Researcher: The target is an SCP2 domain-containing protein from Pseudomonadota: MTLPLETLKERAAGDALLARFALDFDCALLIGDGDTDWLVRITRGEVVQVTKGPFIMPKTDLRLRAASDTWSKFLAPVPPPGYHDLLALRRFRRIQIEGDIQLMSAYLFYLKRLFALLRA
The starting design is a 70-residue minibinder: SQLAFFREMFRGGLKNARLLSKRKNFTPADYRVLELMKREARRDFERAVRDDRRRRRGGGDDDDDEEEEQ

A model of the two together, with the target as the first chain:
């Protein structure tokens, strides 16, 4: 199973925990699922657009890229050791994270909840 | 590098905690979650420091896992 990003905007719109961590988060977030890129636009904490690639030189703030197999394990109901958390993925070099790292840190709970919504 | 990444995450987490603590609608439950996040980020950074030291020592003779702070 790959990331079900086509449904992310709908899932996020009704989530109370995501709204709690939203603050004024603005982010053009690129998510790479194997060879497929997705662009998630977040404006003032709301997911306003999700677009499937390919893209030519997209303007992004943060880029999270992993193999489809990595995302499948991450989304499993009981992830294997080291696949439950984005930072565990990073520690074991299973995800490439580029861009504004301080922005990622500031909104880490938002991002963790966003990916958790994909798991449900 | 791994160390640089986790250093930035820890520093950003501290900055975020300071900014969020100033918001009027921030509840005690929100504050508790934020404190747990700061603790996790610190632990991750300290683990990255230990991992880096093992690699510098030529690796291979240290097979114990990193110790985590409580």
């Amino acid at each position: 199973m790959t990331l079900p990003l086509e449904t992310l905007k709908e899932r996020a719109a009704g989530d109370a925990l995501l709204a709690r961590f939203a603050l004024d988060f603005d982010c053009a977030l690129l998510i790479g699922d194997g060879d497929t890129d997705w662009l998630v636009r977040i404006t003032r904490g709301e997911v306003v657009q999700v677009t499937k690639g390919p893209f030519i030189m997209p303007k992004t703030d943060l880029r999270l890229r992993a193999a489809s197999d990595t995302w499948s394990k991450f989304l499993a109901p009981v992830p294997p050791p080291g696949y439950h958390d984005l930072l565990a993925l990073r520690r074991f070099r299973r995800i490439q994270i580029e861009g504004d790292i301080q922005l990622m840190s500031a909104y880490l709970f938002y991002l963790k909840r966003l990916f958790a919504l994909l798991r449900a | 590098s791994q160390l640089a990444f986790f250093r930035e995450m820890f520093r950003g987490g501290l900055k975020n905690a300071r900014l969020l603590s100033k918001r009027k609608n921030f509840t005690p439950a929100d504050y508790r979650v934020l404190e747990l996040m700061k603790r996790e980020a610190r632990r991750d950074f300290e683990r990255a420091v230990r991992d880096d030291r093992r690699r510098r020592r030529g690796g291979g003779d240290d097979d114990d896992d990193e110790e985590e702070e409580q």
How does it sit?

Modeller: All structures and binding effects here, however plausible, are computed rather than measured. I mark target residues as such; the rest are the binder's. On helix 1, F5 and M9 cover a hydrophobic patch around target L87 and I101, while Q2 hydrogen-bonds to the backbone of target R90 and R91. Helix 2 lays V33 and M37 against target F109, and its E40 and D51 form salt bridges with target K112 and R91, respectively.

Researcher: How do F5Y and R55E together change affinity?

Modeller: They are predicted to lower it, so the start remains the working design. F5 nestles among target L87, R90, I97 and I101, where a hydroxyl may be unwelcome. R55E should ease repulsion from target R93, but this design cannot be placed reliably, leaving the cause uncertain.

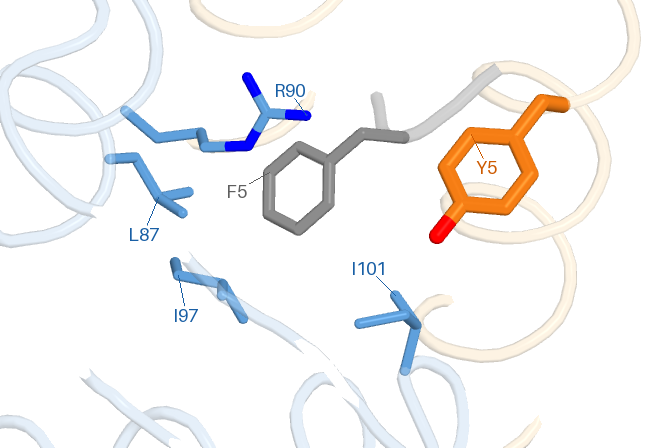
F5Y is overlaid on the earlier pose beside target L87, R90, I97 and I101, with the old side chain gray, the new orange and target residues blue. Throughout, dashed lines are the polar contacts of just the one model drawn; the text counts only contacts that most of the models share.

Researcher: Is D30A harmful or helpful to the complex?

Modeller: Very helpful in the prediction, and this becomes the working design. D30 on helix 2 only grazes target R20, and alanine grazes target L17 and R20. The binder shifts: F5 reaches target M104, and E8 hydrogen-bonds to target S105 in place of the M9 and G13 backbones. Removing a charge near a leucine may help, though such light contacts hardly explain the gain.

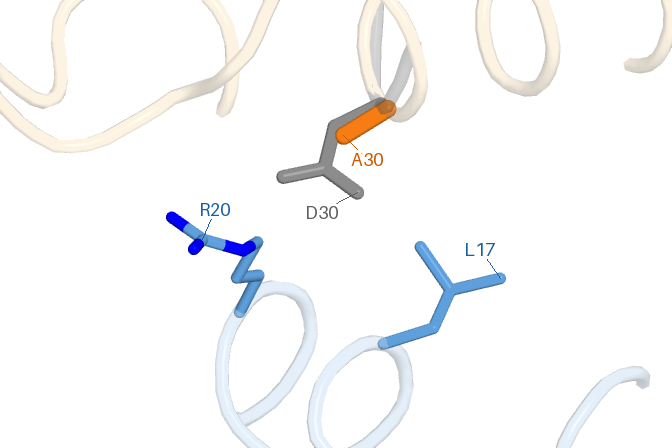
D30A is shown near target L17 and R20, with the old binder laid onto the new pose.

Researcher: In what direction, if any, would Q2R with R23L move binding?

Modeller: Sharply downward, by prediction, so neither is kept. Q2 hydrogen-bonds to target R90 and R91, and loop residue R23 to the backbone of target R20. No dependable pose emerges afterward. Arginine at 2 may repel the target's arginines, and leucine's side chain cannot hydrogen-bond.

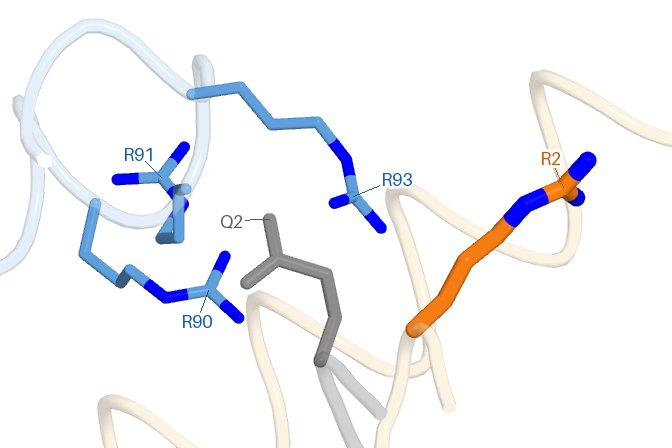
Q2R is shown with target R90, R91 and R93.

Researcher: If L19R and N25G go in, what happens to binding?

Modeller: Predicted binding increases, and both are carried forward. L19 on helix 1 only brushes target L23, whereas arginine lies against it and hydrogen-bonds to target Y107, which N16 now also contacts. Loop position 25 keeps its backbone hydrogen bond to target R20. Arginine's reach is a plausible reason, but glycine may contribute.

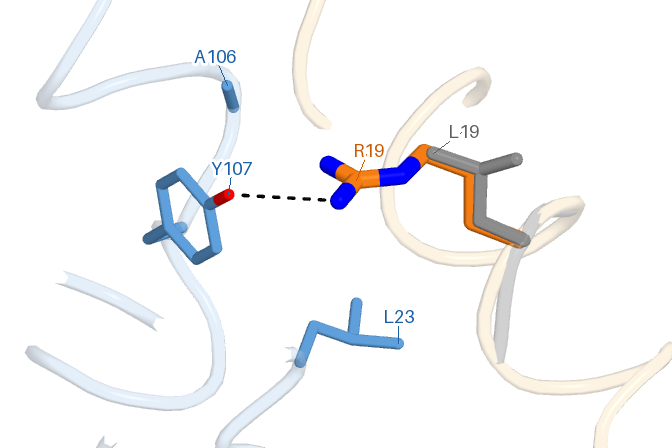
L19R is shown with target L23, A106 and Y107.

Researcher: Is Q2R with Q70E a favourable change?

Modeller: No, it is computed to be strongly unfavourable and is dropped. Q70 has no lasting target contact to lose, while Q2 has its hydrogen bonds. Again no reliable pose emerges, which points toward the shared Q2R without isolating it.

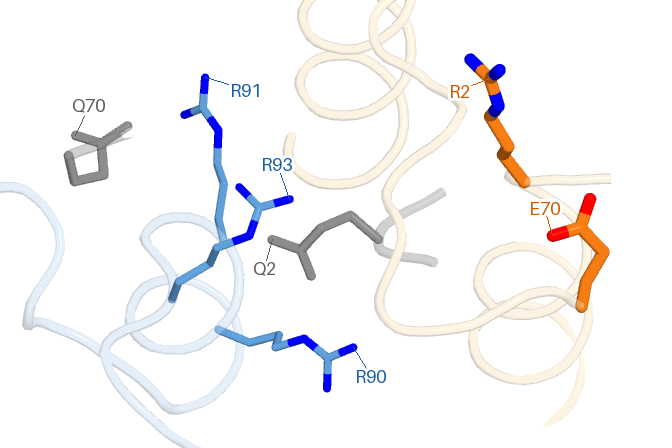
The Q2R, Q70E design is overlaid on the earlier pose near target R90, R91 and R93.

Researcher: How do R11K and L34Q change affinity?

Modeller: Predicted affinity falls greatly, and the working design stands. R11 skims target S105 and L34 rests on target F109; neither replacement holds a steady contact. E8 also loses target S105. A polar amide probably suits that aromatic surface less than leucine does.

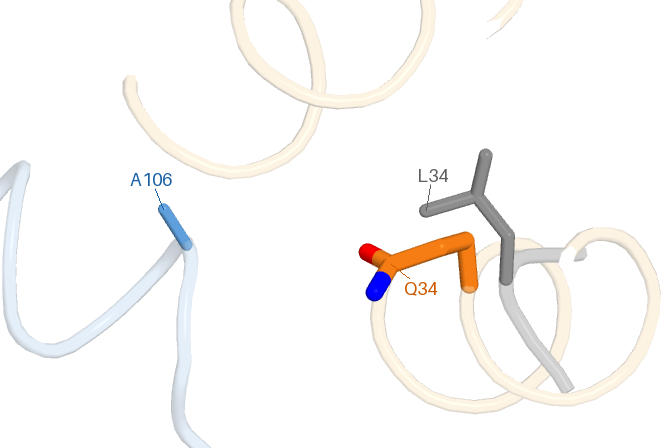
L34Q is shown with target A106, with the old binder laid onto the new pose.

Researcher: Are G13K, R23Q and V33L together harmful or helpful?

Modeller: Very harmful in the model, so none is kept. K13 hydrogen-bonds to target S105, but the binder shifts. Q23 loses arginine's hold on target R20 and only brushes target L23, while L33 trades packing against target L17 for a glancing contact with target F109. Extra bulk at 13 or 33 may displace the helices.

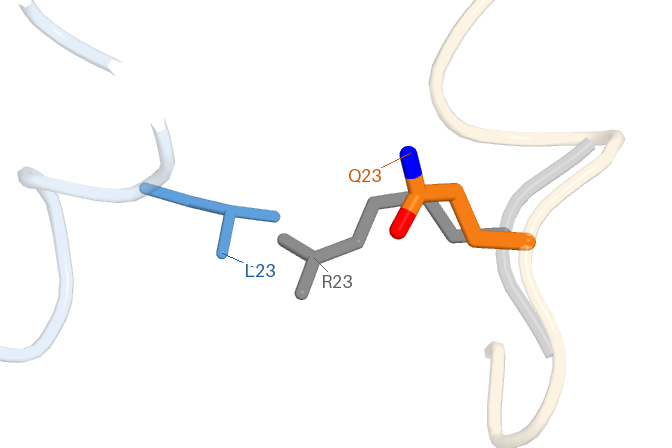
R23Q is shown beside target L23, with the old binder laid onto the new pose.

Researcher: Which way would M9D, E40V and R55N move binding?

Modeller: Far downward, by prediction, and all are discarded. M9 sits among target L87, M104, S105 and L108, E40 pairs with target K112, and R55 lies near target R93. The new design has no trustworthy pose. Burying aspartate in a greasy patch and removing a salt bridge could both be costly.

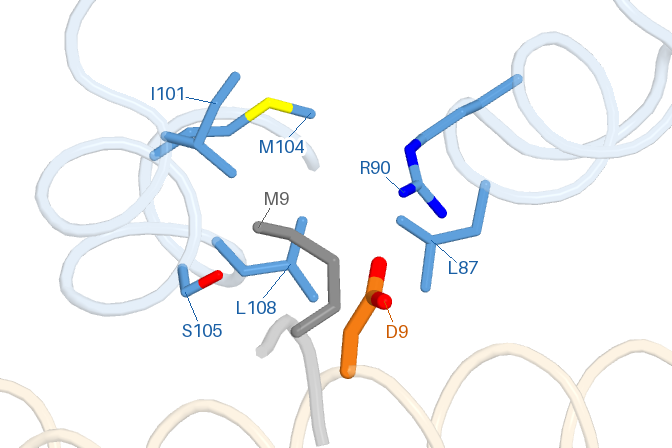
M9D is shown with target L87, R90, I101, M104, S105 and L108.

Researcher: What happens to binding with F6D alone?

Modeller: It is expected to decrease, so F6 stays. The ring lies against target L87, R90 and R91. Aspartate keeps touching target L87 and forms a salt bridge with target R91, but the binder shifts and Q2 loses its hydrogen bonds. The charge pair apparently does not repay that disruption.

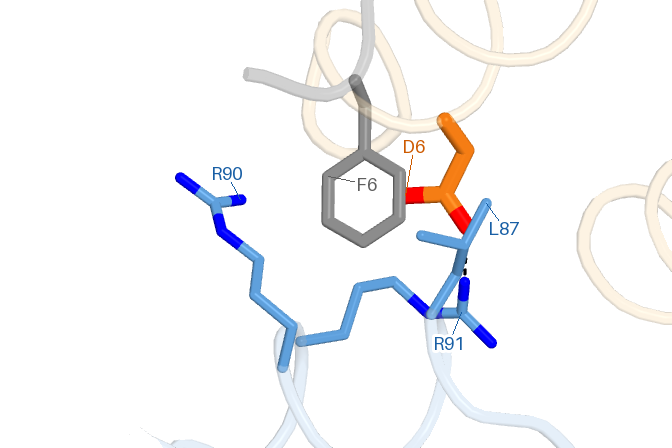
F6D is shown with target L87, R90 and R91.

Researcher: Is E8W with R47E favourable?

Modeller: No, the prediction is strongly unfavourable, and neither is retained. E8 contacts target I101 and hydrogen-bonds to target S105; R47 lies against target R91 despite their like charges. The new contacts are uncertain because no convincing pose emerges. Tryptophan may be too bulky, outweighing any attraction glutamate offers.

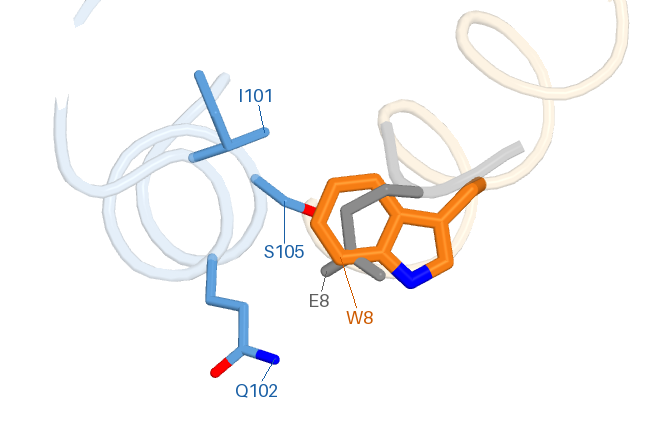
E8W is shown with target I101, Q102 and S105.

Researcher: How do F6M and E8D change affinity?

Modeller: They lower modelled affinity greatly and are dropped. Methionine retains target L87 and R91 but loses target R90. D8 only grazes target S105, perhaps too short for glutamate's hydrogen bond. The binder shifts, and Q2 releases the target backbone.

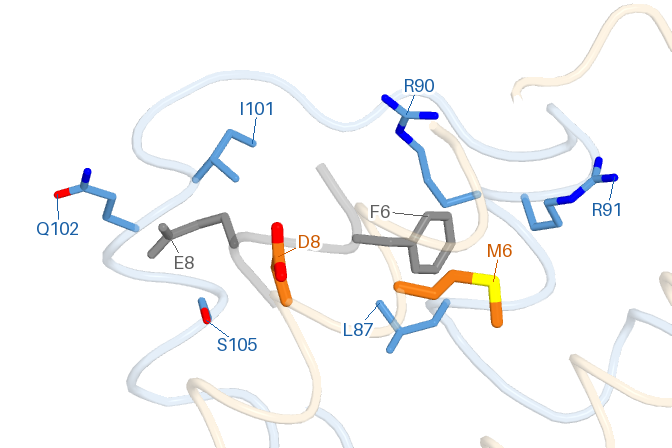
F6M and E8D are shown with target L87, R90, R91, I101, Q102 and S105.

Researcher: Are G13S, A29E and D44Q harmful or helpful?

Modeller: Helpful, by prediction, and all three join the working design. S13 settles against target F109, which glycine merely skims. Position 29 still makes no steady contact. Q44 removes a like-charge pairing with target D85, keeps target L87, adds target A88 and hydrogen-bonds to target R91. A neutral amide seems suited to these mixed charges, though the credit cannot be divided.

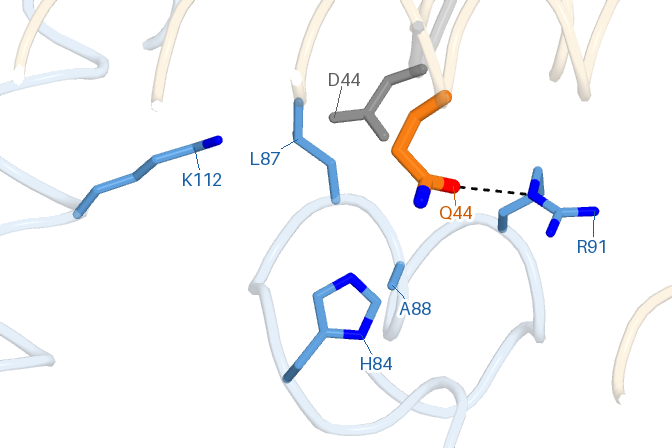
D44Q is shown with target H84, L87, A88, R91 and K112.

Researcher: In what direction would F6E with R47W move binding?

Modeller: Steeply downward in the prediction, so both are left out. E6 forms a salt bridge with target R91 but gives up the ring's packing on target L87, R90 and R91. W47 touches target R91, as arginine does. Lost nonpolar cover at 6 may be the cost.

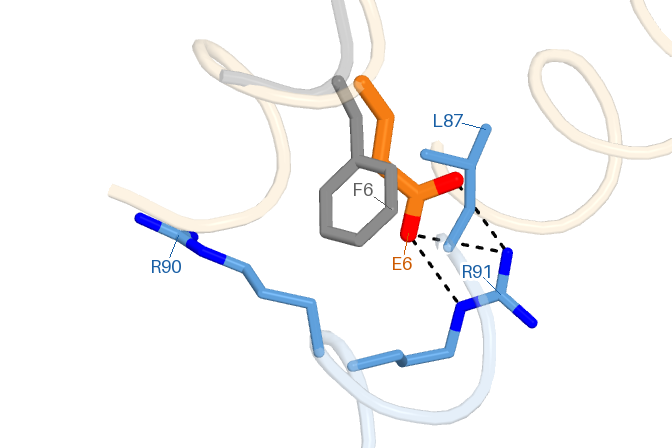
F6E is shown with target L87, R90 and R91.

Researcher: If F26Y is introduced, what happens?

Modeller: Predicted binding decreases greatly, and F26 stays. This loop ring rests on target R20 and F21, whereas tyrosine rests on target F21 and L23. The binder shifts, separating E8 from target S105 and S13 from target F109. The site apparently cannot take one extra hydroxyl without rearranging.

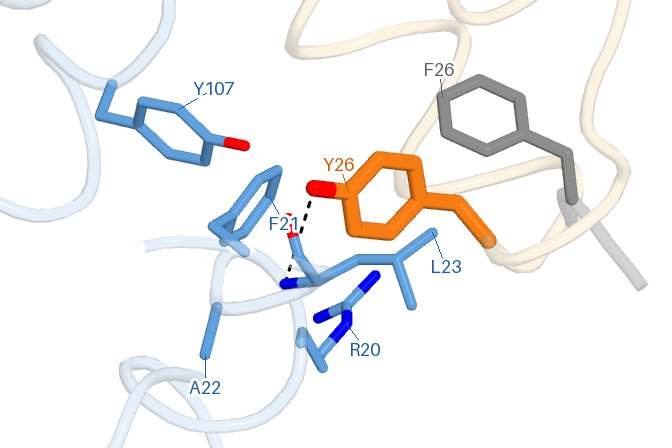
F26Y is shown with target R20, F21, A22, L23 and Y107, with the old binder laid onto the new pose.

Researcher: Is F6M with A17S favourable?

Modeller: It is roughly neutral in the model, and the working design is unchanged. Methionine preserves the ring's contacts with target L87, R90 and R91, and serine, like alanine, touches target F109. That casts suspicion on E8D in the earlier pairing, although the background differs.

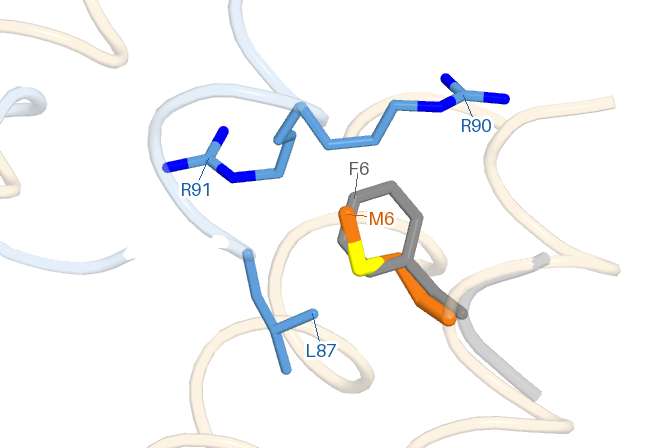
F6M is shown with target L87, R90 and R91.

Researcher: How do F6H and R39A change affinity?

Modeller: They are predicted to raise it, and both are kept. Histidine holds target L87 and R91 but not target R90. Q2 now packs against both arginines, and N16 hydrogen-bonds to the backbone of target L108. A compact, largely neutral ring may suit this edge. Neither R39 nor A39 steadily touches the target, but an indirect effect remains possible.

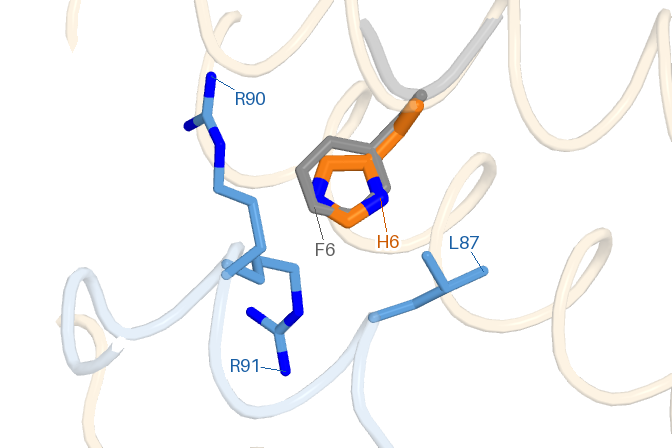
F6H is shown with target L87, R90 and R91.

Researcher: Are H6R and R47N harmful or helpful?

Modeller: Very harmful, as computed, so neither is adopted. R6 loses target L87 and brings positive charge against target R91, probably causing repulsion. N47 still contacts target R91, but Q44 loses its hydrogen bond there.

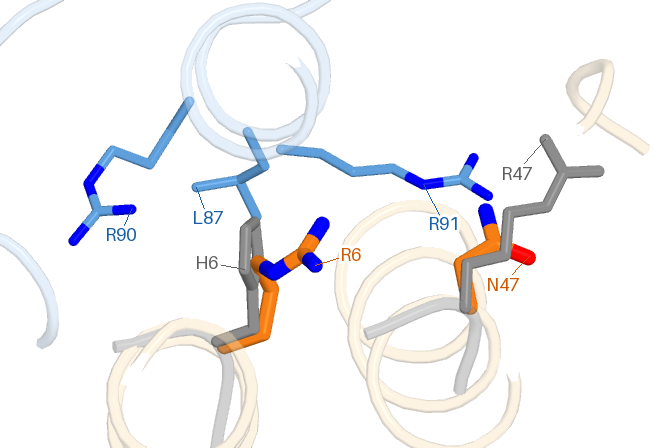
H6R and R47N are shown with target L87, R90 and R91.

Researcher: Which way, if any, would V33E and A41V move binding?

Modeller: Predicted binding stays about level, and they are not carried forward. E33 keeps valine's contacts with target L17 and F21, presumably through its methylene groups. V41 fits against target L87 and L108, which alanine only grazes. Any gain may be offset as T27 leaves target R20 and M37 leaves target R113.

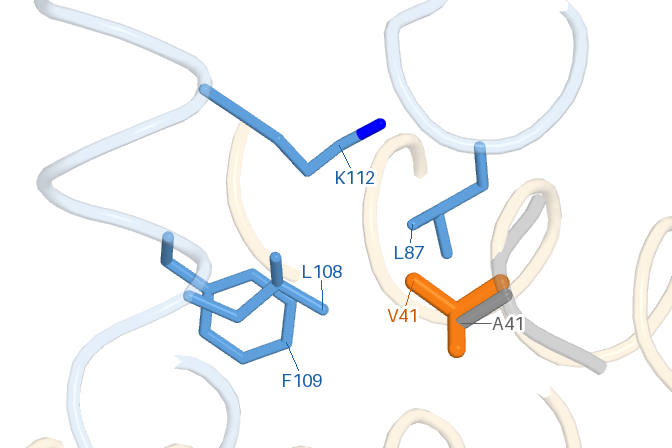
A41V is shown with target L87, L108, F109 and K112.

Researcher: What happens with F5I and A41D?

Modeller: Modelled binding stays roughly put, as does the working design. Isoleucine keeps only target R90 from the ring's broad footprint, and Q2 loses its bonds to the target backbone. D41 gains a salt bridge with target K112, though near the like-charged target D85. Gains and losses may cancel.

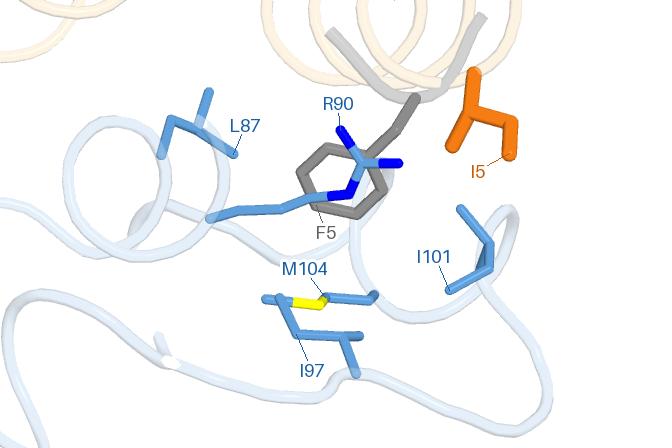
F5I is shown with target L87, R90, I97, I101 and M104.

Researcher: Which design comes out best overall?

Modeller: The one carrying F6H, G13S, L19R, N25G, A29E, D30A, R39A and D44Q, predicted to be far better than the start, with a confidently modelled interface: SQLAFHREMFRGSLKNARRLSKRKGFTPEAYRVLELMKAEARRQFERAVRDDRRRRRGGGDDDDDEEEEQ

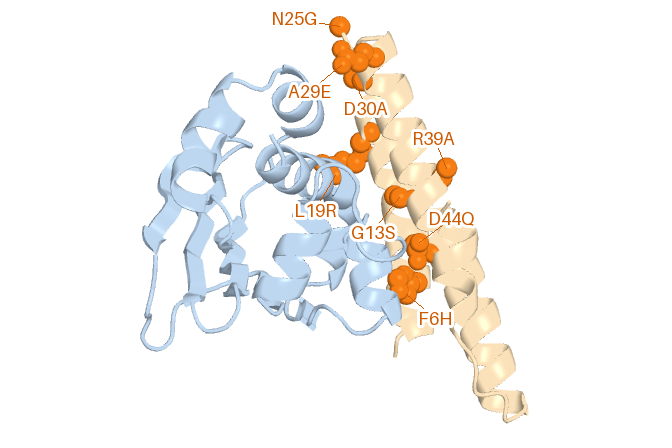
The final complex shows the target pale blue and the binder pale orange, with side chains that differ from the start as orange spheres.

Researcher: What does this target want from a binder?

Modeller: On helix 1, the predictions favour glutamine at 2 for the backbone of target R90 and R91, nonpolar residues at 5 and 9 around target L87, and glutamate at 8 for target S105. Position 6 takes histidine, phenylalanine or methionine. Small serine at 13 and long arginine at 19 appear to suit target F109 and Y107, respectively.

In the loop and helix 2, they favour arginine at 23 and phenylalanine at 26 against target R20, alanine at 30, nonpolar 34 and 37 on target F109, and a neutral amide at 44. Only the gain from D30A is isolated; the others come in combinations.

They argue against either charge at 6 and tyrosine at 26 and, less certainly, against arginine at 2, an acid at 9 and bulk at 8 or 13. A new salt bridge is no assurance of better predicted binding when it costs existing packing or hydrogen bonds.